Scientist: The target is a PapB/FocB family fimbrial expression transcriptional regulator from Edwardsiella, possibly just one domain of it.

Target sequence: MNENRLSDRKHIDRFLYPGKVPIEHFEMLVELSGIRSKRVIMALERYLVGGEKRKTLCETNAVSLSYFSVKLKQLHNCSVLVMKLCPYYDFSLAKNKNDK

Starting antibody Fv, numbered sequentially along each chain: VH: QVQLVQSGAEVKKPGSSVKVSCKASGGTFINYIFSWVRQAPGQGLEWMGRIIPILGTANYAQKFQGRVTITADESTSTAYMELSSLRSEDTAVYYCASKPPIKPPKNRASDIWGQGTMVTVSS VL: DIQMTQSPSSLSASVGDRVTITCRASQGDRKGFAWYQQKPGKAPKLLIYDASSLQTGVPSRFSGSGSGTDFTFTISSLQPEDIATYYCQQTGYAQKTFGGGTKVEIK

Every structure and outcome here is a computed prediction, not a laboratory measurement.

What does L:K96L, in CDR-L3, do?

Colleague: It is predicted to weaken binding. L:K96 forms a salt bridge with target E24, and the leucine variant has no reliable pose. Losing that charge pair may unsettle the starting design, which remains the running best.

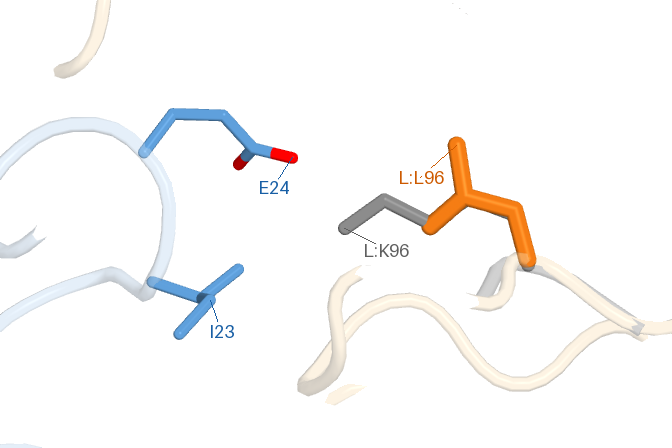
L:K96L laid onto the earlier pose near target I23 and E24, with the old side chain gray, the new one orange and target residues blue. The close-ups each come from a single predicted structure, whose polar contacts are dashed; some don't hold up in repeat predictions, and the text doesn't count them.

Scientist: And L:T91P+L:K96W, in the same loop?

Colleague: This pair is predicted to impair binding and is dropped. L:T91 originally grazes target I23 while L:K96 pairs with E24, but the variant cannot be placed with confidence. Tryptophan removes the charge and proline restricts the backbone, so either could be responsible.

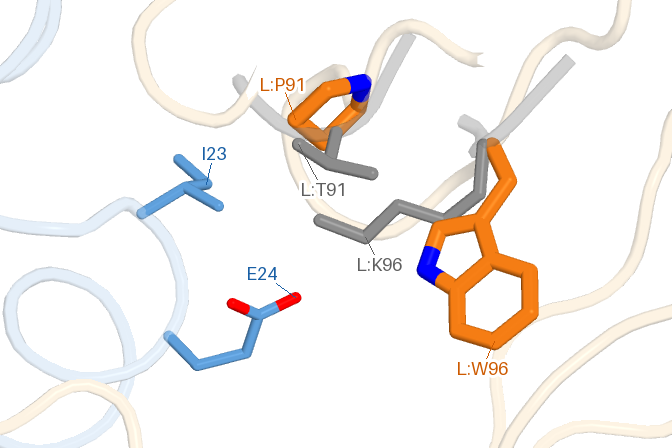
L:T91P+L:K96W laid onto the earlier pose, with target I23 and E24.

Scientist: What about L:R30Q, in CDR-L1?

Colleague: Binding is predicted to strengthen, making this the running best. The arginine lies against target E45, V49 and G50, with a salt bridge to E45, whereas glutamine makes no lasting contact. The pose shifts: L:Y93 settles against E45 and G50, the L:A94 backbone hydrogen-bonds to E45, and L:K96 loses its bridge to E24. Removing the long arginine may let CDR-L3 use that surface.

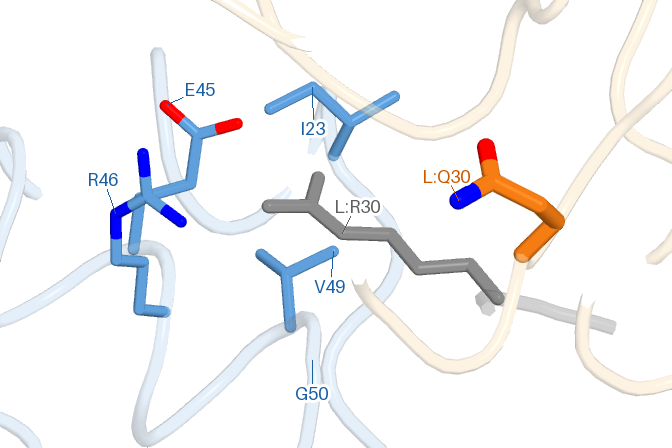
L:R30Q with target I23, E45, R46, V49 and G50.

Scientist: How does L:Y93A fare?

Colleague: It is predicted to weaken binding, so the tyrosine stays. Its ring covers target E45, V49 and G50, and with alanine no dependable pose emerges. A methyl group is probably too small to cover that patch.

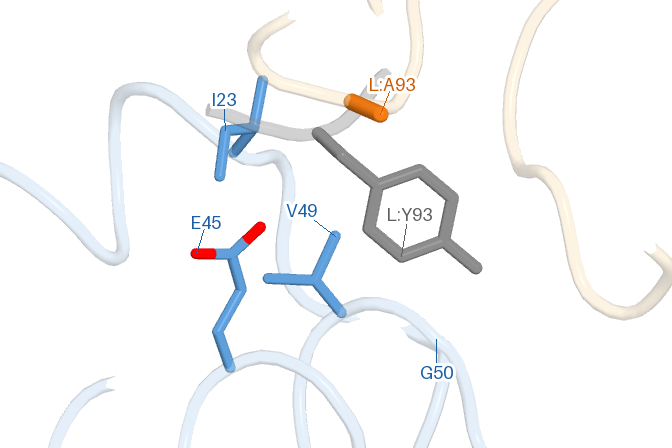
L:Y93A with target I23, E45, V49 and G50.

Scientist: What happens with L:K31E, in CDR-L1?

Colleague: Predicted binding is about the same, and it is not kept. The lysine rests on target V49 and G50, while glutamate pairs with target K20 in a shifted pose. H:R50 gains a bridge to E24, H:L55 meets E27 and H:N107 meets P22. However, L:Y93 leaves E45 and G50 and the L:A94 hydrogen bond goes, so gains and losses seem to cancel.

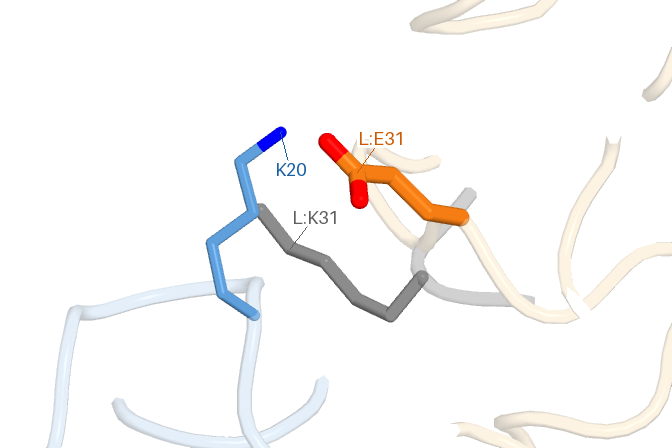
L:K31E with target K20, the old binder laid onto the new pose.

Scientist: And L:T91L?

Colleague: Weaker binding is predicted, and the threonine stays. It only brushes target I23, yet the leucine variant has no trustworthy pose. The contacts do not explain this, though threonine may support the shape of CDR-L3.

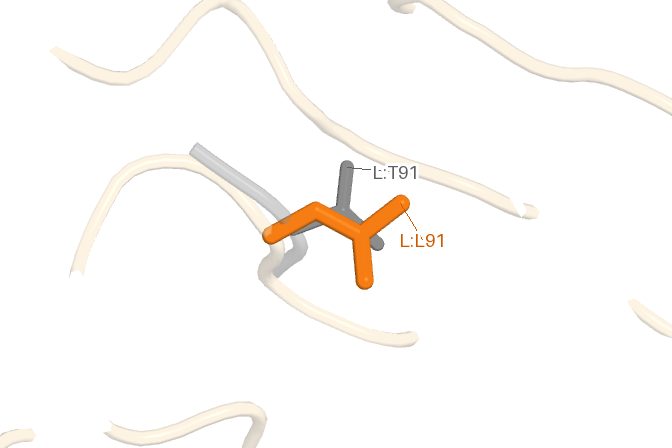
L:T91L laid onto the earlier pose, with no target residue close enough to draw.

Scientist: What about its neighbor, with L:G92I?

Colleague: That leaves predicted binding essentially unchanged and is not carried forward. Like glycine, isoleucine only skims target I23 and V49. L:Q30 gains a hydrogen bond to the target G19 backbone and L:A94 meets I23, without a net benefit.

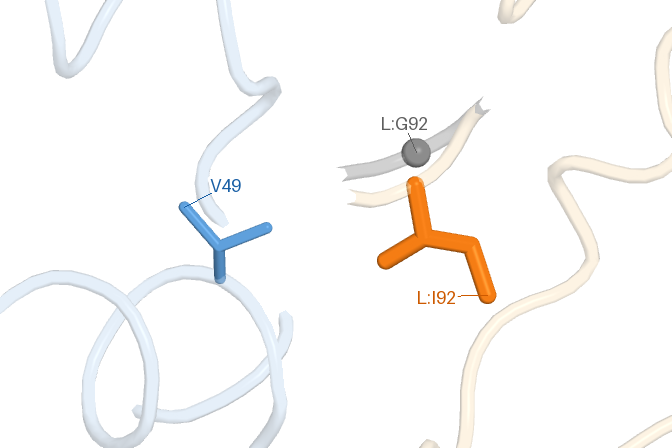
L:G92I with target V49, the old binder laid onto the new pose.

Scientist: What comes of H:I33V+H:I52L, in CDR-H1 and CDR-H2?

Colleague: Together they are predicted to improve binding and give the new running best. The isoleucines make only glancing contact, H:I33 with target E24 and H:I52 with E27. Now H:V33 packs against E24, and H:L52 against both. The pose shifts, bringing H:I54 onto M28 and H:L55 onto E27, though L:A94 loses its hydrogen bond. Glutamates have nonpolar stems, which these shapes may fit better, but neither substitution is tested alone.

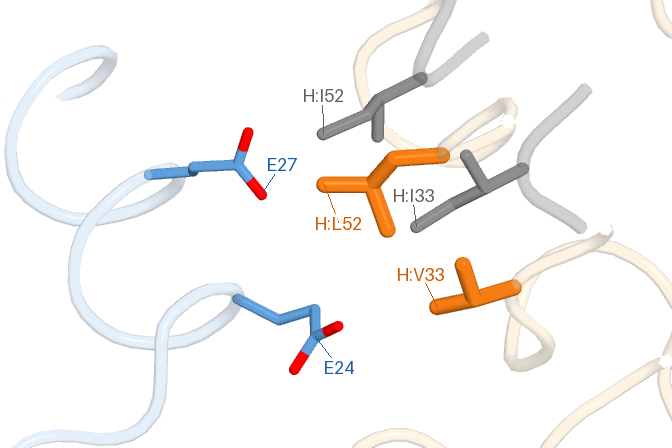
H:I33V+H:I52L with target E24 and E27.

Scientist: And H:T57R, also in CDR-H2?

Colleague: No real change in binding is predicted, so the running best stands. Threonine has no stable target contact, whereas arginine bridges to target E27 and E31, and H:I102 loses contact with M28. Exposed salt bridges often barely repay the cost of displacing water, which may apply here.

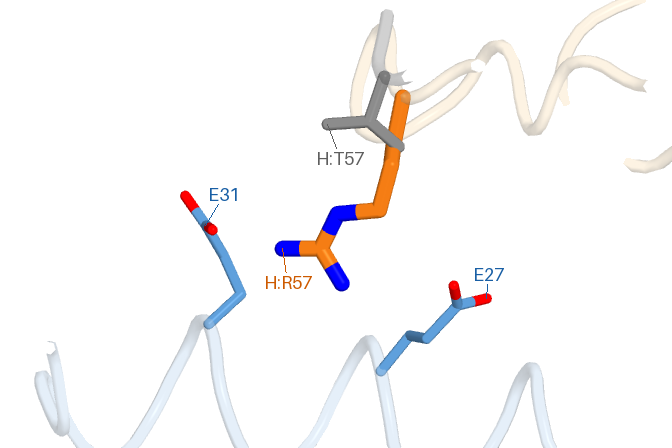
H:T57R with target E27 and E31.

Scientist: What about H:T57R+L:G92L+L:Q95I?

Colleague: This variant is predicted to strengthen binding and becomes the running best. H:R57 pairs with target E31, and L:L92 packs against V49, which glycine hardly reaches. Neither L:Q95 nor L:I95 holds a target contact. H:R50 gains a bridge to E24 and L:Y93 reaches R46, while H:I54 leaves M28. Since the arginine alone is neutral, the light-chain changes probably contribute. Leucine against valine is a plausible nonpolar match, but its share is not isolated.

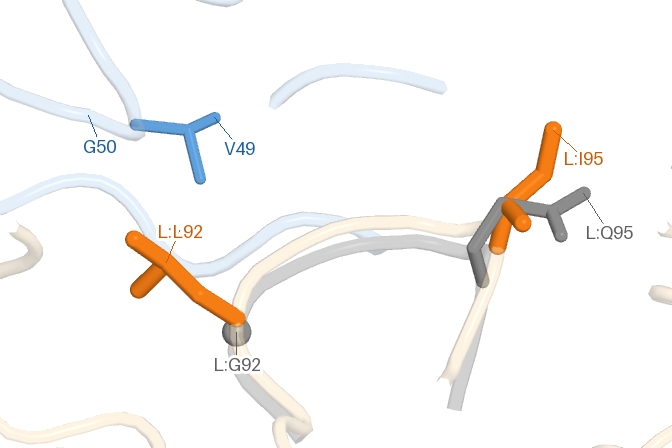
L:G92L and L:Q95I with target V49 and G50.

Scientist: How does H:L55K+H:K99D+L:Q30Y do?

Colleague: It is predicted to impair binding and is set aside. H:K55 bridges to target E27 but gives up leucine's packing across E27, M28 and E31. In CDR-H3, H:D99 replaces a salt bridge to E24 with a nearby like charge. L:Y30 loses glutamine's contact with G19. The shifted pose restores the L:A94 hydrogen bond but brings H:R57 near target R36. Repulsion and lost packing are both plausible causes.

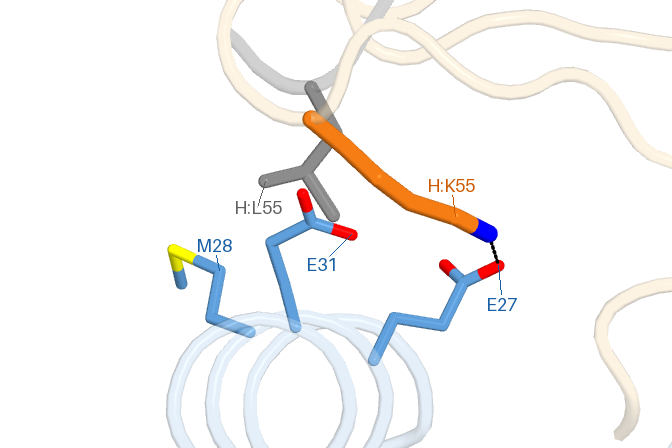
H:L55K with target E27, M28 and E31.

Scientist: And L:Y93N?

Colleague: Binding is predicted to weaken, so tyrosine is retained. It spans target E45, R46, V49 and G50, whereas asparagine just grazes I23 and E45. The H:R50 bridge to E24 and the L:Q27 hydrogen bond to R46 also disappear. As with alanine, the smaller side chain seems unable to replace the ring's broad surface.

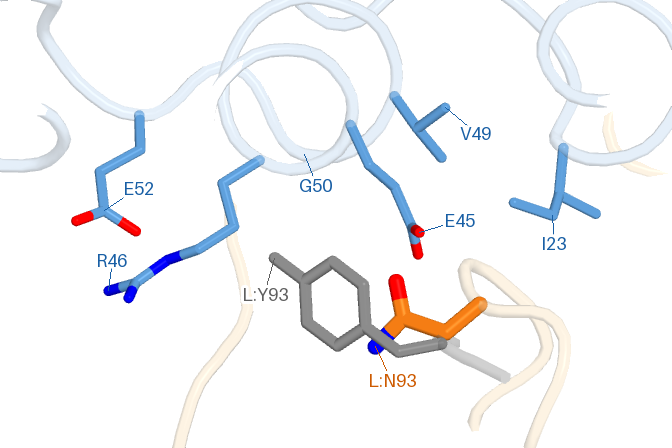
L:Y93N with target I23, E45, R46, V49, G50 and E52.

Scientist: What does H:I102L+L:L92F do?

Colleague: Predicted binding holds about level, and the pair is not adopted. In CDR-H3, H:L102 meets target E24, where isoleucine has no lasting contact. L:F92 rests on G50 in place of leucine's V49. L:Q27 reaches E52, and L:D29 and L:Q30 hydrogen-bond to the target backbone at G50 and V49, respectively. The contacts do not explain why these additions bring no gain.

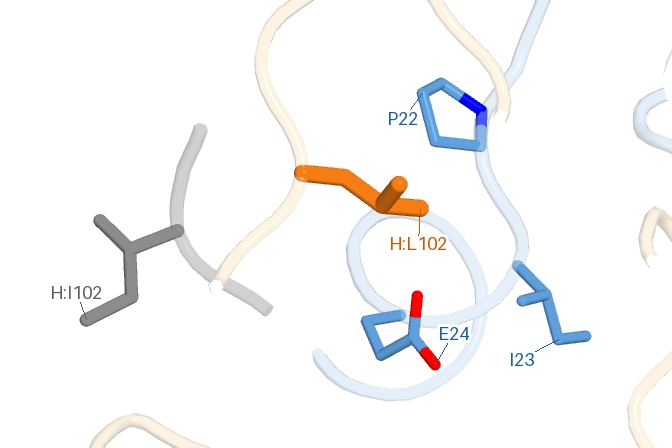
H:I102L with target P22, I23 and E24, the old binder laid onto the new pose.

Scientist: And H:P101V, in CDR-H3?

Colleague: This is predicted to improve binding, and it becomes the running best. Proline makes no persistent target contact, but valine packs against target E24. H:I54 returns to M28, although H:R50 loses its bridge to E24 and L:Y93 leaves R46. Valine may help by covering the glutamate's stem, or by freeing the backbone from proline's constraint.

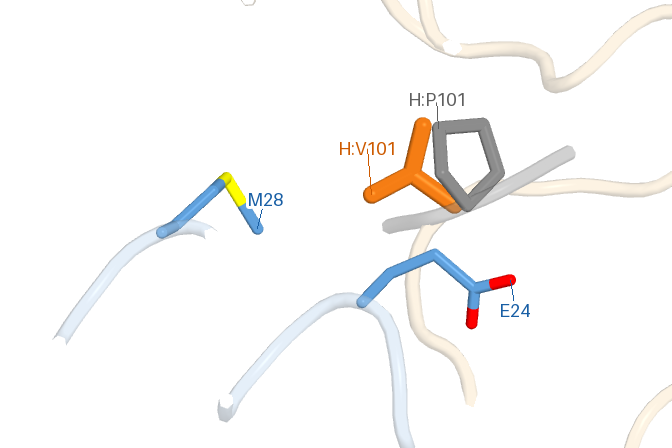
H:P101V with target E24 and M28.

Scientist: What about H:K106Y, further along that loop?

Colleague: It makes little difference to predicted binding and is not kept. Lysine brushes target P22, and tyrosine packs against it. Aromatic rings often suit proline, but this contact appears to add little.

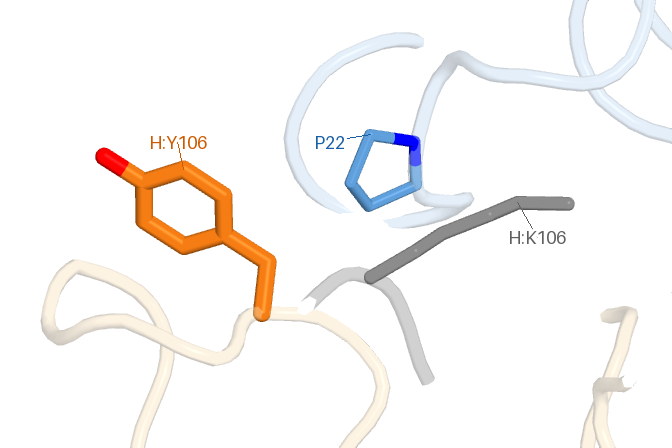
H:K106Y with target P22, the old binder laid onto the new pose.

Scientist: And H:I102S?

Colleague: Binding is predicted to stay much the same, so the running best is unchanged. Neither isoleucine nor serine holds a target contact, which suggests this position does not need a large nonpolar side chain in this pose.

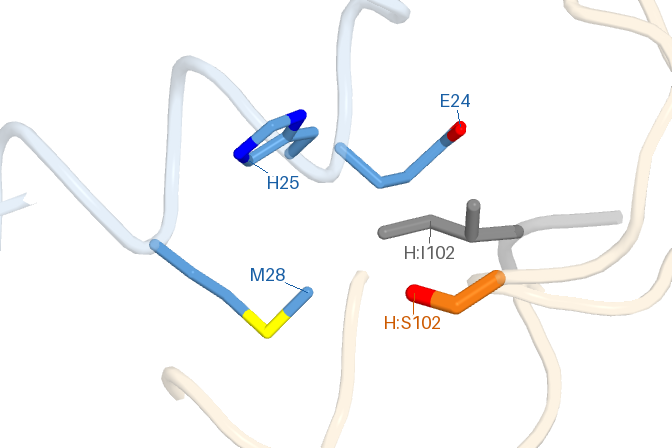
H:I102S with target E24, H25 and M28.

Scientist: What happens with L:L92Y+L:K96Y?

Colleague: The pair is predicted to weaken binding greatly and is dropped. L:Y92 packs against target V49 as leucine does. L:Y96 hydrogen-bonds to E24, whereas lysine by now only grazes I23, and the pose shifts. Those contacts do not explain so large a loss. Two bulky rings may crowd CDR-L3, or losing a positive charge near the acidic surface may matter.

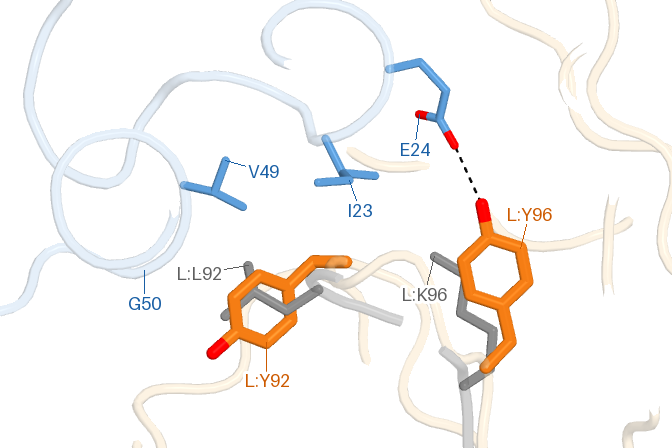
L:L92Y+L:K96Y with target I23, E24, V49 and G50.

Scientist: Which design is best overall?

Colleague: The one carrying H:I33V+H:I52L+H:T57R+H:P101V+L:R30Q+L:G92L+L:Q95I. It is predicted to bind far more strongly than the start, with moderate confidence in the modelled interface.

Final sequence: VH: QVQLVQSGAEVKKPGSSVKVSCKASGGTFINYVFSWVRQAPGQGLEWMGRILPILGRANYAQKFQGRVTITADESTSTAYMELSSLRSEDTAVYYCASKPVIKPPKNRASDIWGQGTMVTVSS VL: DIQMTQSPSSLSASVGDRVTITCRASQGDQKGFAWYQQKPGKAPKLLIYDASSLQTGVPSRFSGSGSGTDFTFTISSLQPEDIATYYCQQTLYAIKTFGGGTKVEIK

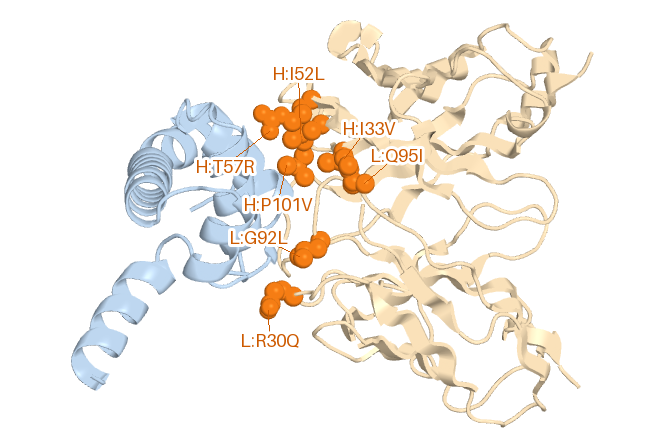
The final complex, with the target pale blue, the binder pale orange and side chains that differ from the start as orange spheres.

Scientist: What does this target want from a binder?

Colleague: The predictions favor covering two patches. On the helix bearing target E24, E27, M28 and E31, they favor aliphatic side chains at H:33, H:52, H:54, H:55 and H:101. Positive charges accompany that packing: H:K99 pairs with E24, H:R50 with E27, and H:R57 with E27 and E31.

On the patch formed by target E45, R46, V49 and G50, they favor the broad ring of L:Y93, with L:L92 against V49 and L:Q27 hydrogen-bonding to R46. Glutamine is preferred to arginine at L:30.

They argue against shrinking L:Y93 or replacing L:T91 or L:K96, since every variant doing so is predicted to bind more weakly. An acidic residue facing E24 and a lysine at H:55 are also suspect, though they are only tested in combination. An extra salt bridge or hydrogen bond does not by itself ensure stronger predicted binding.